# Fitting a nanobody to the helical face of a DjlA domain protein

This site posed a problem of mixed chemistry: its helices displayed aromatic and aliphatic side chains among many acidic ones. A binder had to cover the nonpolar surface while leaving nearby carboxylates with either water or a polar partner. The target was a co-chaperone DjlA N-terminal domain-containing protein from Verrucomicrobiaceae, possibly a single domain of it, and the binder was a nanobody.

Target sequence: MTDHLASALLAAVSYIERRDVSEEIADEDVRVLEEIFHHLHLCSEAERECIRECARIVATQVTDARHRQSLSAVIENLDP

Starting nanobody: EVQLVESGGGLVQAGGSLRLSCVASGIEKGNYFRAWYRQPPGNERDWVATIILSNTRLADSVKGRFTVSRDNAKNTLYLQMNSLEPEDTATYYCWDPWREIWGQGTLVTVSS

A model of the two together, with the target as the first chain:
Amino acid sequence: MTDHLASALLAAVSYIERRDVSEEIADEDVRVLEEIFHHLHLCSEAERECIRECARIVATQVTDARHRQSLSAVIENLDP
Amino acid sequence: EVQLVESGGGLVQAGGSLRLSCVASGIEKGNYFRAWYRQPPGNERDWVATIILSNTRLADSVKGRFTVSRDNAKNTLYLQMNSLEPEDTATYYCWDPWREIWGQGTLVTVSS
Repeated sequence: MTDHLASALLAAVSYIERRDVSEEIADEDVRVLEEIFHHLHLCSEAERECIRECARIVATQVTDARHRQSLSAVIENLDP
Repeated sequence: EVQLVESGGGLVQAGGSLRLSCVASGIEKGNYFRAWYRQPPGNERDWVATIILSNTRLADSVKGRFTVSRDNAKNTLYLQMNSLEPEDTATYYCWDPWREIWGQGTLVTVSS
């Protein structure tokens, strides 16, 4: 079952990670990613597993290799 | 057990360069969220740089002189330090915010 909140989060994180931006915007993106991952760290393990499972499903659906790599990186960083 | 081990510190003249390494062991998958901190003698630890996923950010005091990079195949984070100044003298620590673990640190001494 696809969790639409998890899917929305993954879309946003992957977009930030994959874009090419100026150094100033890239600095801001790091701050945003740090905040996102702070909250993901506070999630329960069940919540993190839901996100990982959703990322695996989405990875089978995307055709762009860079997008797929981004999803894999998120999955790996959410491991205990 | 996950461990972070820093290396590459030493004594260097002002204006010189050093490259620090932080090897993460006990992790099979990539470690995509790490940071460098430094502790000058007699002072608090100060943030130096962060890498998260494919994004990096450096403290203003080291922008243009330091760069951070990662080799995922080796689970190694690097800090390239150029144009070193005496004020860069500190013990440099690798930090994993997700697992909340510190490395043991590597001492960098910059002489004038």

Nothing was measured; all structures and outcomes here came from a structure prediction model. Residues are numbered sequentially along each chain, without an antibody numbering scheme. Each trial was built on and compared with the best design so far, called the parent.

## Trial 1: W98H

Binder W98, in CDR3, lay against target F37, L40, H41, R48 and L78, with hydrogen bonds to H41 and the D79 backbone. W98H seemed to diminish predicted affinity. The histidine touched only target H41, suggesting that its smaller, more polar ring could not span the patch covered by the indole.

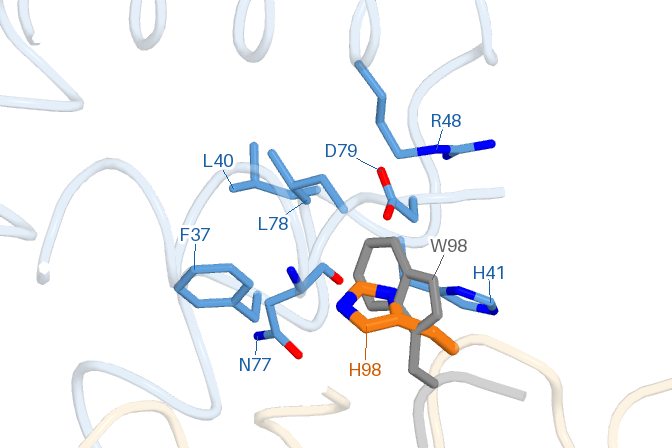
W98H, with the old side chain in gray, the new one in orange, and target residues including F37, H41 and L78 in blue. Only one of the repeated predictions is pictured each time, with dashes for its possible hydrogen bonds; a bond that most other predictions lack is treated as absent in the text.

## Trial 2: I52E and S54L

In CDR2, binder I52 rested on target V30, L33 and F37, while binder S54 hydrogen-bonded to the target E17 backbone. When I52E and S54L were introduced, the prediction was much looser binding. The model found no reliable placement for the nanobody. A carboxylate on nonpolar surface and the loss of a hydroxyl were both plausible causes, which this trial could not separate.

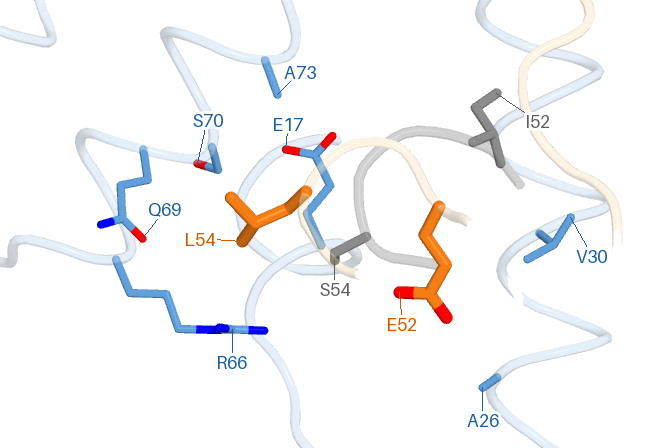
I52E and S54L, shown with target residues including E17, V30 and A73.

## Trial 3: T50Y

Binder T50, in CDR2, touched target V30 and hydrogen-bonded to target E34. With T50Y in place, predicted binding fell steeply. The arrangement of the complex became uncertain, perhaps because a phenol ring was too large for the threonine's space.

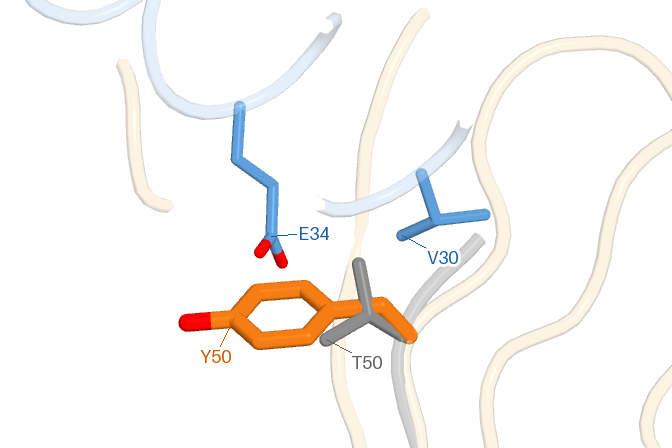
T50Y laid onto the parent's pose, with target V30 and E34.

## Trial 4: W98H and R99V

In CDR3, binder W98 covered the patch around target F37 and H41, and its neighbor R99 grazed target D79 and P80. W98H and R99V on the binder: predicted binding far down against the parent. No dependable complex emerged. The drop exceeded that for W98H alone, so the valine probably added to the damage.

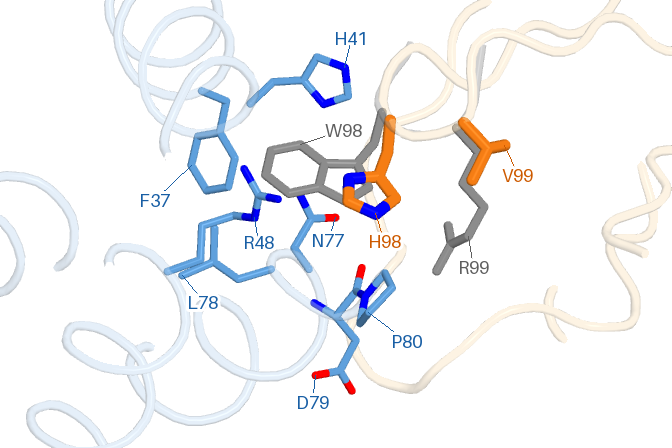
W98H and R99V laid onto the parent's pose, with target residues including F37, H41, D79 and P80.

## Trial 5: F33D and L53Y

Binder F33, in CDR1, leaned on target E34 and F37, while binder L53, in CDR2, nestled among target E17, F37, A73 and V74. Together, F33D and L53Y appeared to lower predicted affinity. The nanobody shifted, with its D33 hydrogen-bonding to target N77 and its Y53 meeting target E17 and S70. Both positions lost target F37, a likely cost that could not be assigned to either substitution alone.

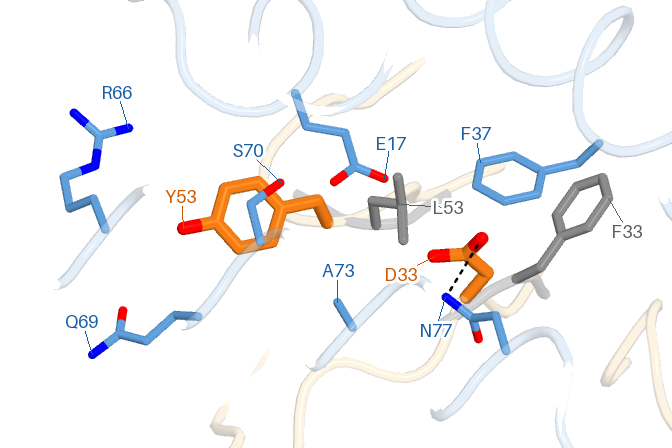
F33D and L53Y, with target residues including E17, F37, S70 and N77.

## Trial 6: K29Y and L53I

Binder K29, in CDR1, touched target E76 and formed a salt bridge with D79; binder L53 sat against target E17, F37, A73 and V74. Introducing K29Y and L53I gave looser modelled binding. The isoleucine kept those partners, but the tyrosine only brushed target E76, and binder Y32 and I52 lost contacts. Either the missing charge or the altered branching could have been responsible.

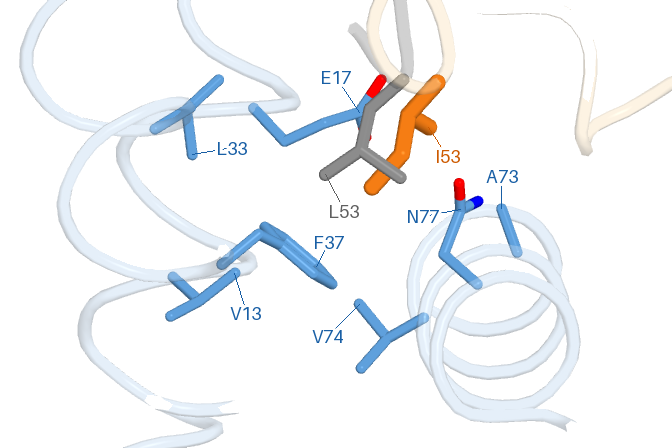
L53I, with target residues including E17, F37, A73 and V74.

## Trial 7: F33W

Binder F33 contacted target E34 and F37, and its backbone hydrogen-bonded to target N77. With F33W in place, predicted binding rose, and this design became the parent. Tryptophan retained those contacts and added a hydrogen bond to target E34. The indole probably suited this boundary by offering an aromatic surface to the phenylalanine and an NH to the carboxylate.

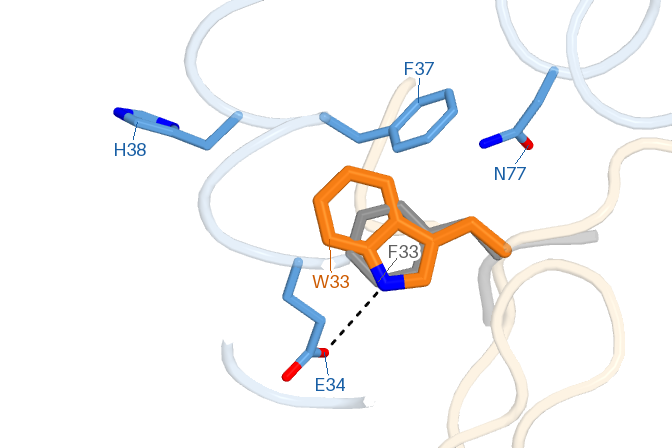
F33W, with target E34, F37, H38 and N77.

## Trial 8: W33H and N55H

Binder W33 spanned target E34 and F37, while binder N55, in CDR2, touched target L33. W33H and N55H on the binder: computed binding down against the parent. Binder H55 gained contacts, including a hydrogen bond to the target I16 backbone. Binder H33 still bonded to target E34 but no longer reached F37. That lost aromatic contact was the likelier cause, although neither substitution was tested alone.

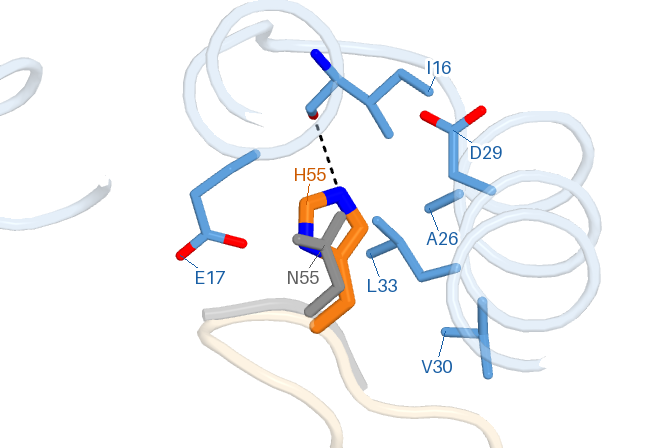
N55H, with target residues including I16, E17, V30 and L33.

## Trial 9: N31Q

Binder N31, in CDR1, made only glancing contact with target N77. N31Q seemed to leave predicted affinity about intact, and the parent was retained. The longer amide found no steady partner, so apparently little was gained or lost.

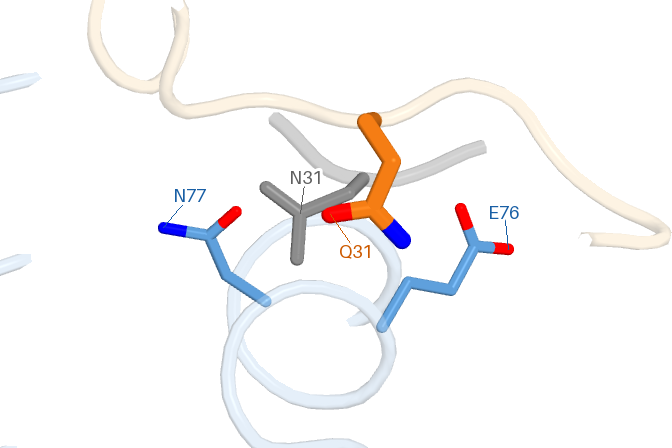
N31Q, with target E76 and N77.

## Trial 10: E28K and K29S

In this parent's CDR1, E28 had no stable target contact and K29 rested against target E76. When E28K and K29S were introduced, the model showed tighter binding, and both were carried forward. Binder K28 formed a salt bridge with target D79, while binder S29 only skimmed target E76. Binder N31 gained backbone hydrogen bonds to target E76 and N77, and binder R99 bonded to the target D79 backbone, although binder Y32 lost contacts. Removing a negative charge near this acidic edge may have helped, but the credit belonged to the pair.

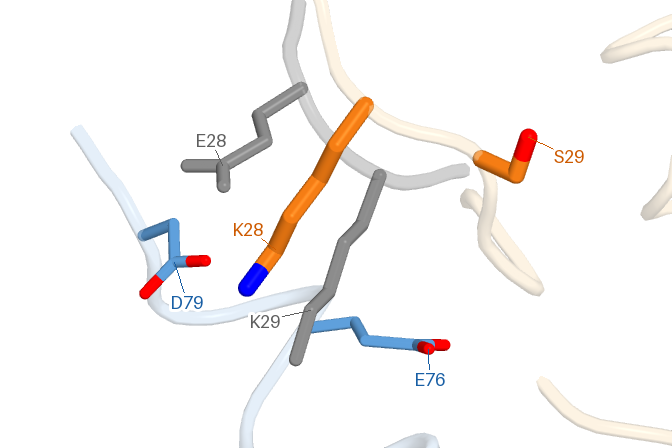
E28K and K29S, with target E76 and D79.

## Trial 11: S54G

Binder S54 hydrogen-bonded to both the side chain and the backbone of target E17. With S54G in place, predicted binding fell sharply. Glycine scarcely reached that glutamate, and binder K28 and N31 also lost polar contacts. Removing the hydroxyl probably released an anchor and made CDR2 more flexible.

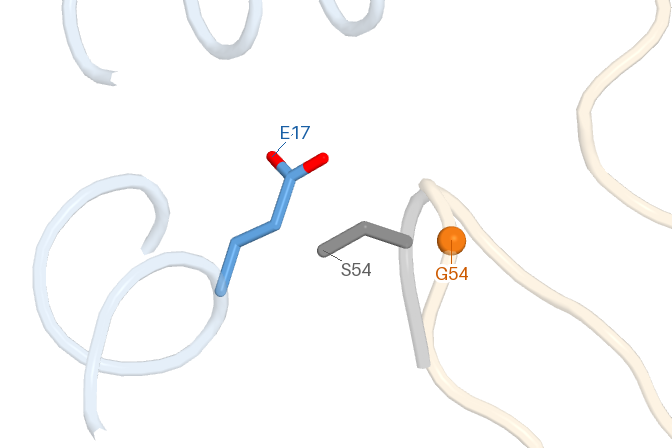
S54G, with target E17.

## Trial 12: G30T and N55K

Binder G30, in CDR1, lightly touched target E76, and binder N55 lay against target L33. G30T and N55K on the binder: predicted binding roughly flat against the parent, which was retained. The binder T30 backbone bonded to target E76, while binder K55 paired with target D29 and bonded to the backbones of I16 and R19. Polar contacts lost at binder K28, N31 and R99 may have offset those gains.

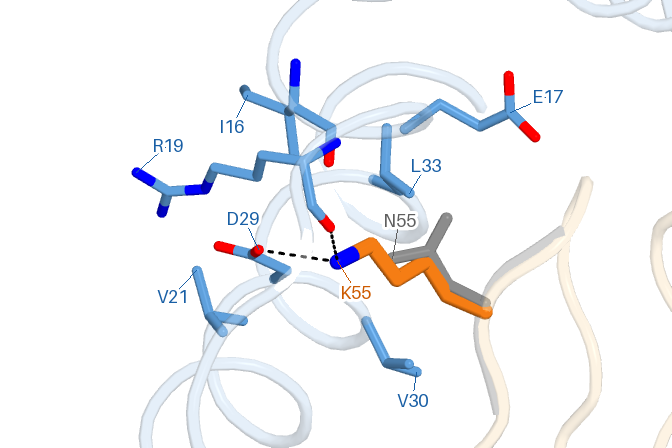
N55K, with target residues including I16, R19, D29 and L33.

## Trial 13: W98H

In the current parent, binder W98 still covered target F37, L40, H41, R48 and L78. W98H again seemed to diminish predicted affinity. This time histidine hydrogen-bonded to target H41 and the D79 backbone, yet lost the rest of the patch. Polar bonds apparently could not replace the indole's broad surface.

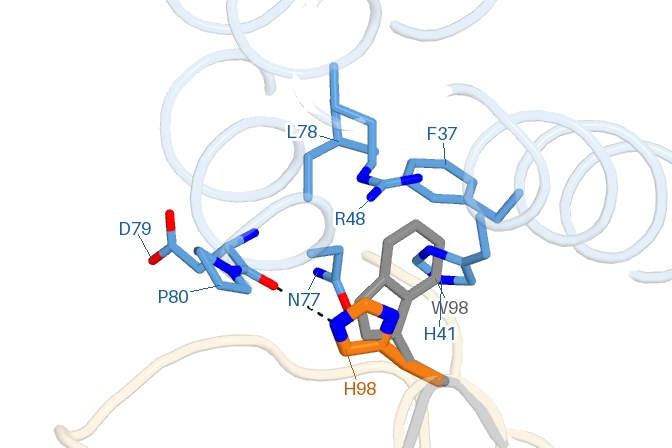
W98H, with target residues including F37, H41, L78 and D79.

## Trial 14: T50K

Binder T50 sat against target V30 and shared a hydrogen bond with E34. Introducing T50K gave looser predicted binding. Lysine made a salt bridge with target E34 but left V30, and binder K28 and N31 lost polar contacts. Taken with T50Y, this suggested that compact fit mattered more here than complementary charge.

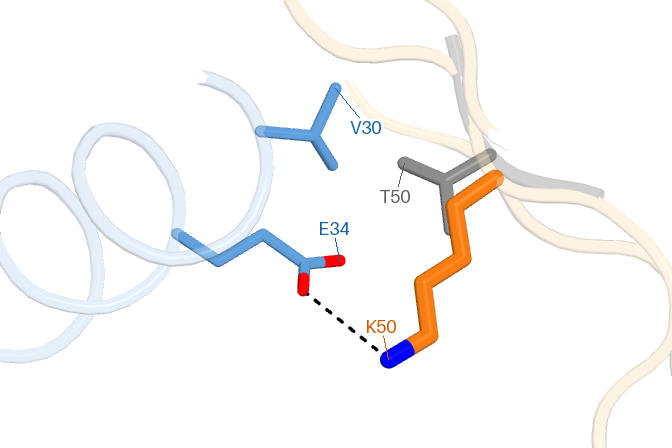
T50K, with target V30 and E34.

## Trial 15: L53I

Binder L53 reached target E17, L33, F37, A73 and V74. With L53I in place, computed binding fell a long way. Isoleucine kept only target E17 and F37, and binder N31 and W33 lost backbone bonds to target N77. Branching nearer the backbone probably fitted less well, although the contacts did not explain why the same substitution was less disruptive in trial 6.

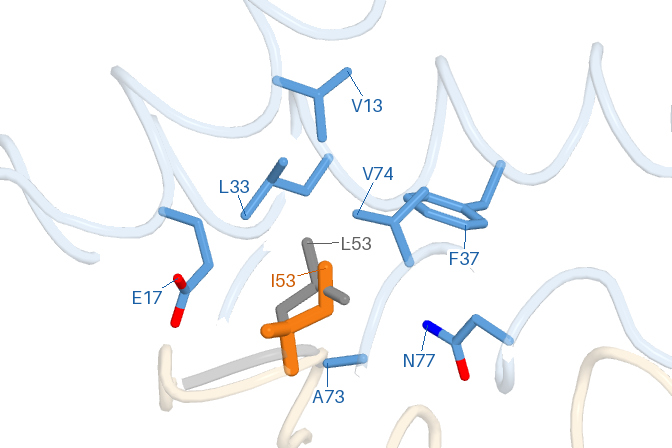
L53I, with target residues including L33, F37, A73 and V74.

## Trial 16: N55K

Binder N55 touched only target L33. N55K on the binder: predicted binding up against the parent, so the substitution was kept. Lysine retained target L33, added contact with E17, formed a salt bridge with D29 and hydrogen-bonded to the I16 and R19 backbones. Its long chain plausibly covered nonpolar surface while carrying a charge to nearby oxygens. By comparison, G30T appeared to have cancelled this benefit in trial 12.

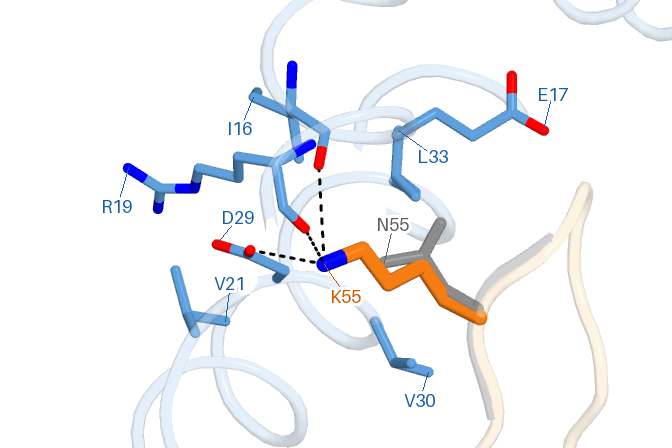
N55K, with target residues including I16, E17, R19 and D29.

## The resulting design

The best design carried E28K, K29S, F33W and N55K. It was predicted to bind far better than the starting nanobody, and its interface was modelled with confidence.

Final nanobody: EVQLVESGGGLVQAGGSLRLSCVASGIKSGNYWRAWYRQPPGNERDWVATIILSKTRLADSVKGRFTVSRDNAKNTLYLQMNSLEPEDTATYYCWDPWREIWGQGTLVTVSS

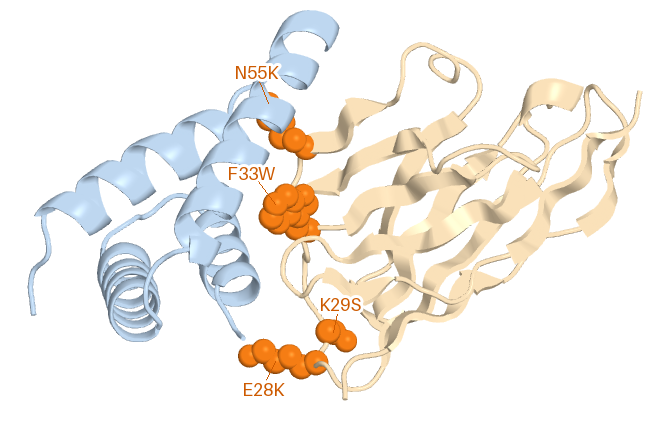
The whole final complex, with the target in pale blue, the binder in pale orange and side chains that differ from the start as orange spheres.

## What this target wants from a binder

The predictions favored a nonpolar core around target F37, supplied by binder positions 33, 52, 53 and 98. Tryptophan suited 33 and 98, combining broad contact with hydrogen bonding, while isoleucine at 52 and leucine at 53 provided the aliphatic fit. Beside that core, the small hydroxyl side chains of binder T50 and S54 engaged target E34 and E17.

At the acidic edges, the predictions favored lysine at binder 55, facing target D29, and lysine at 28, facing target D79, though the latter was tested only alongside serine at 29. They disfavored histidine at binder 98, long or bulky side chains at 50, isoleucine at 53 and glycine at 54. On the weaker evidence of paired substitutions, they also argued against acidic residues at 33 or 52, histidine at 33 and valine at 99.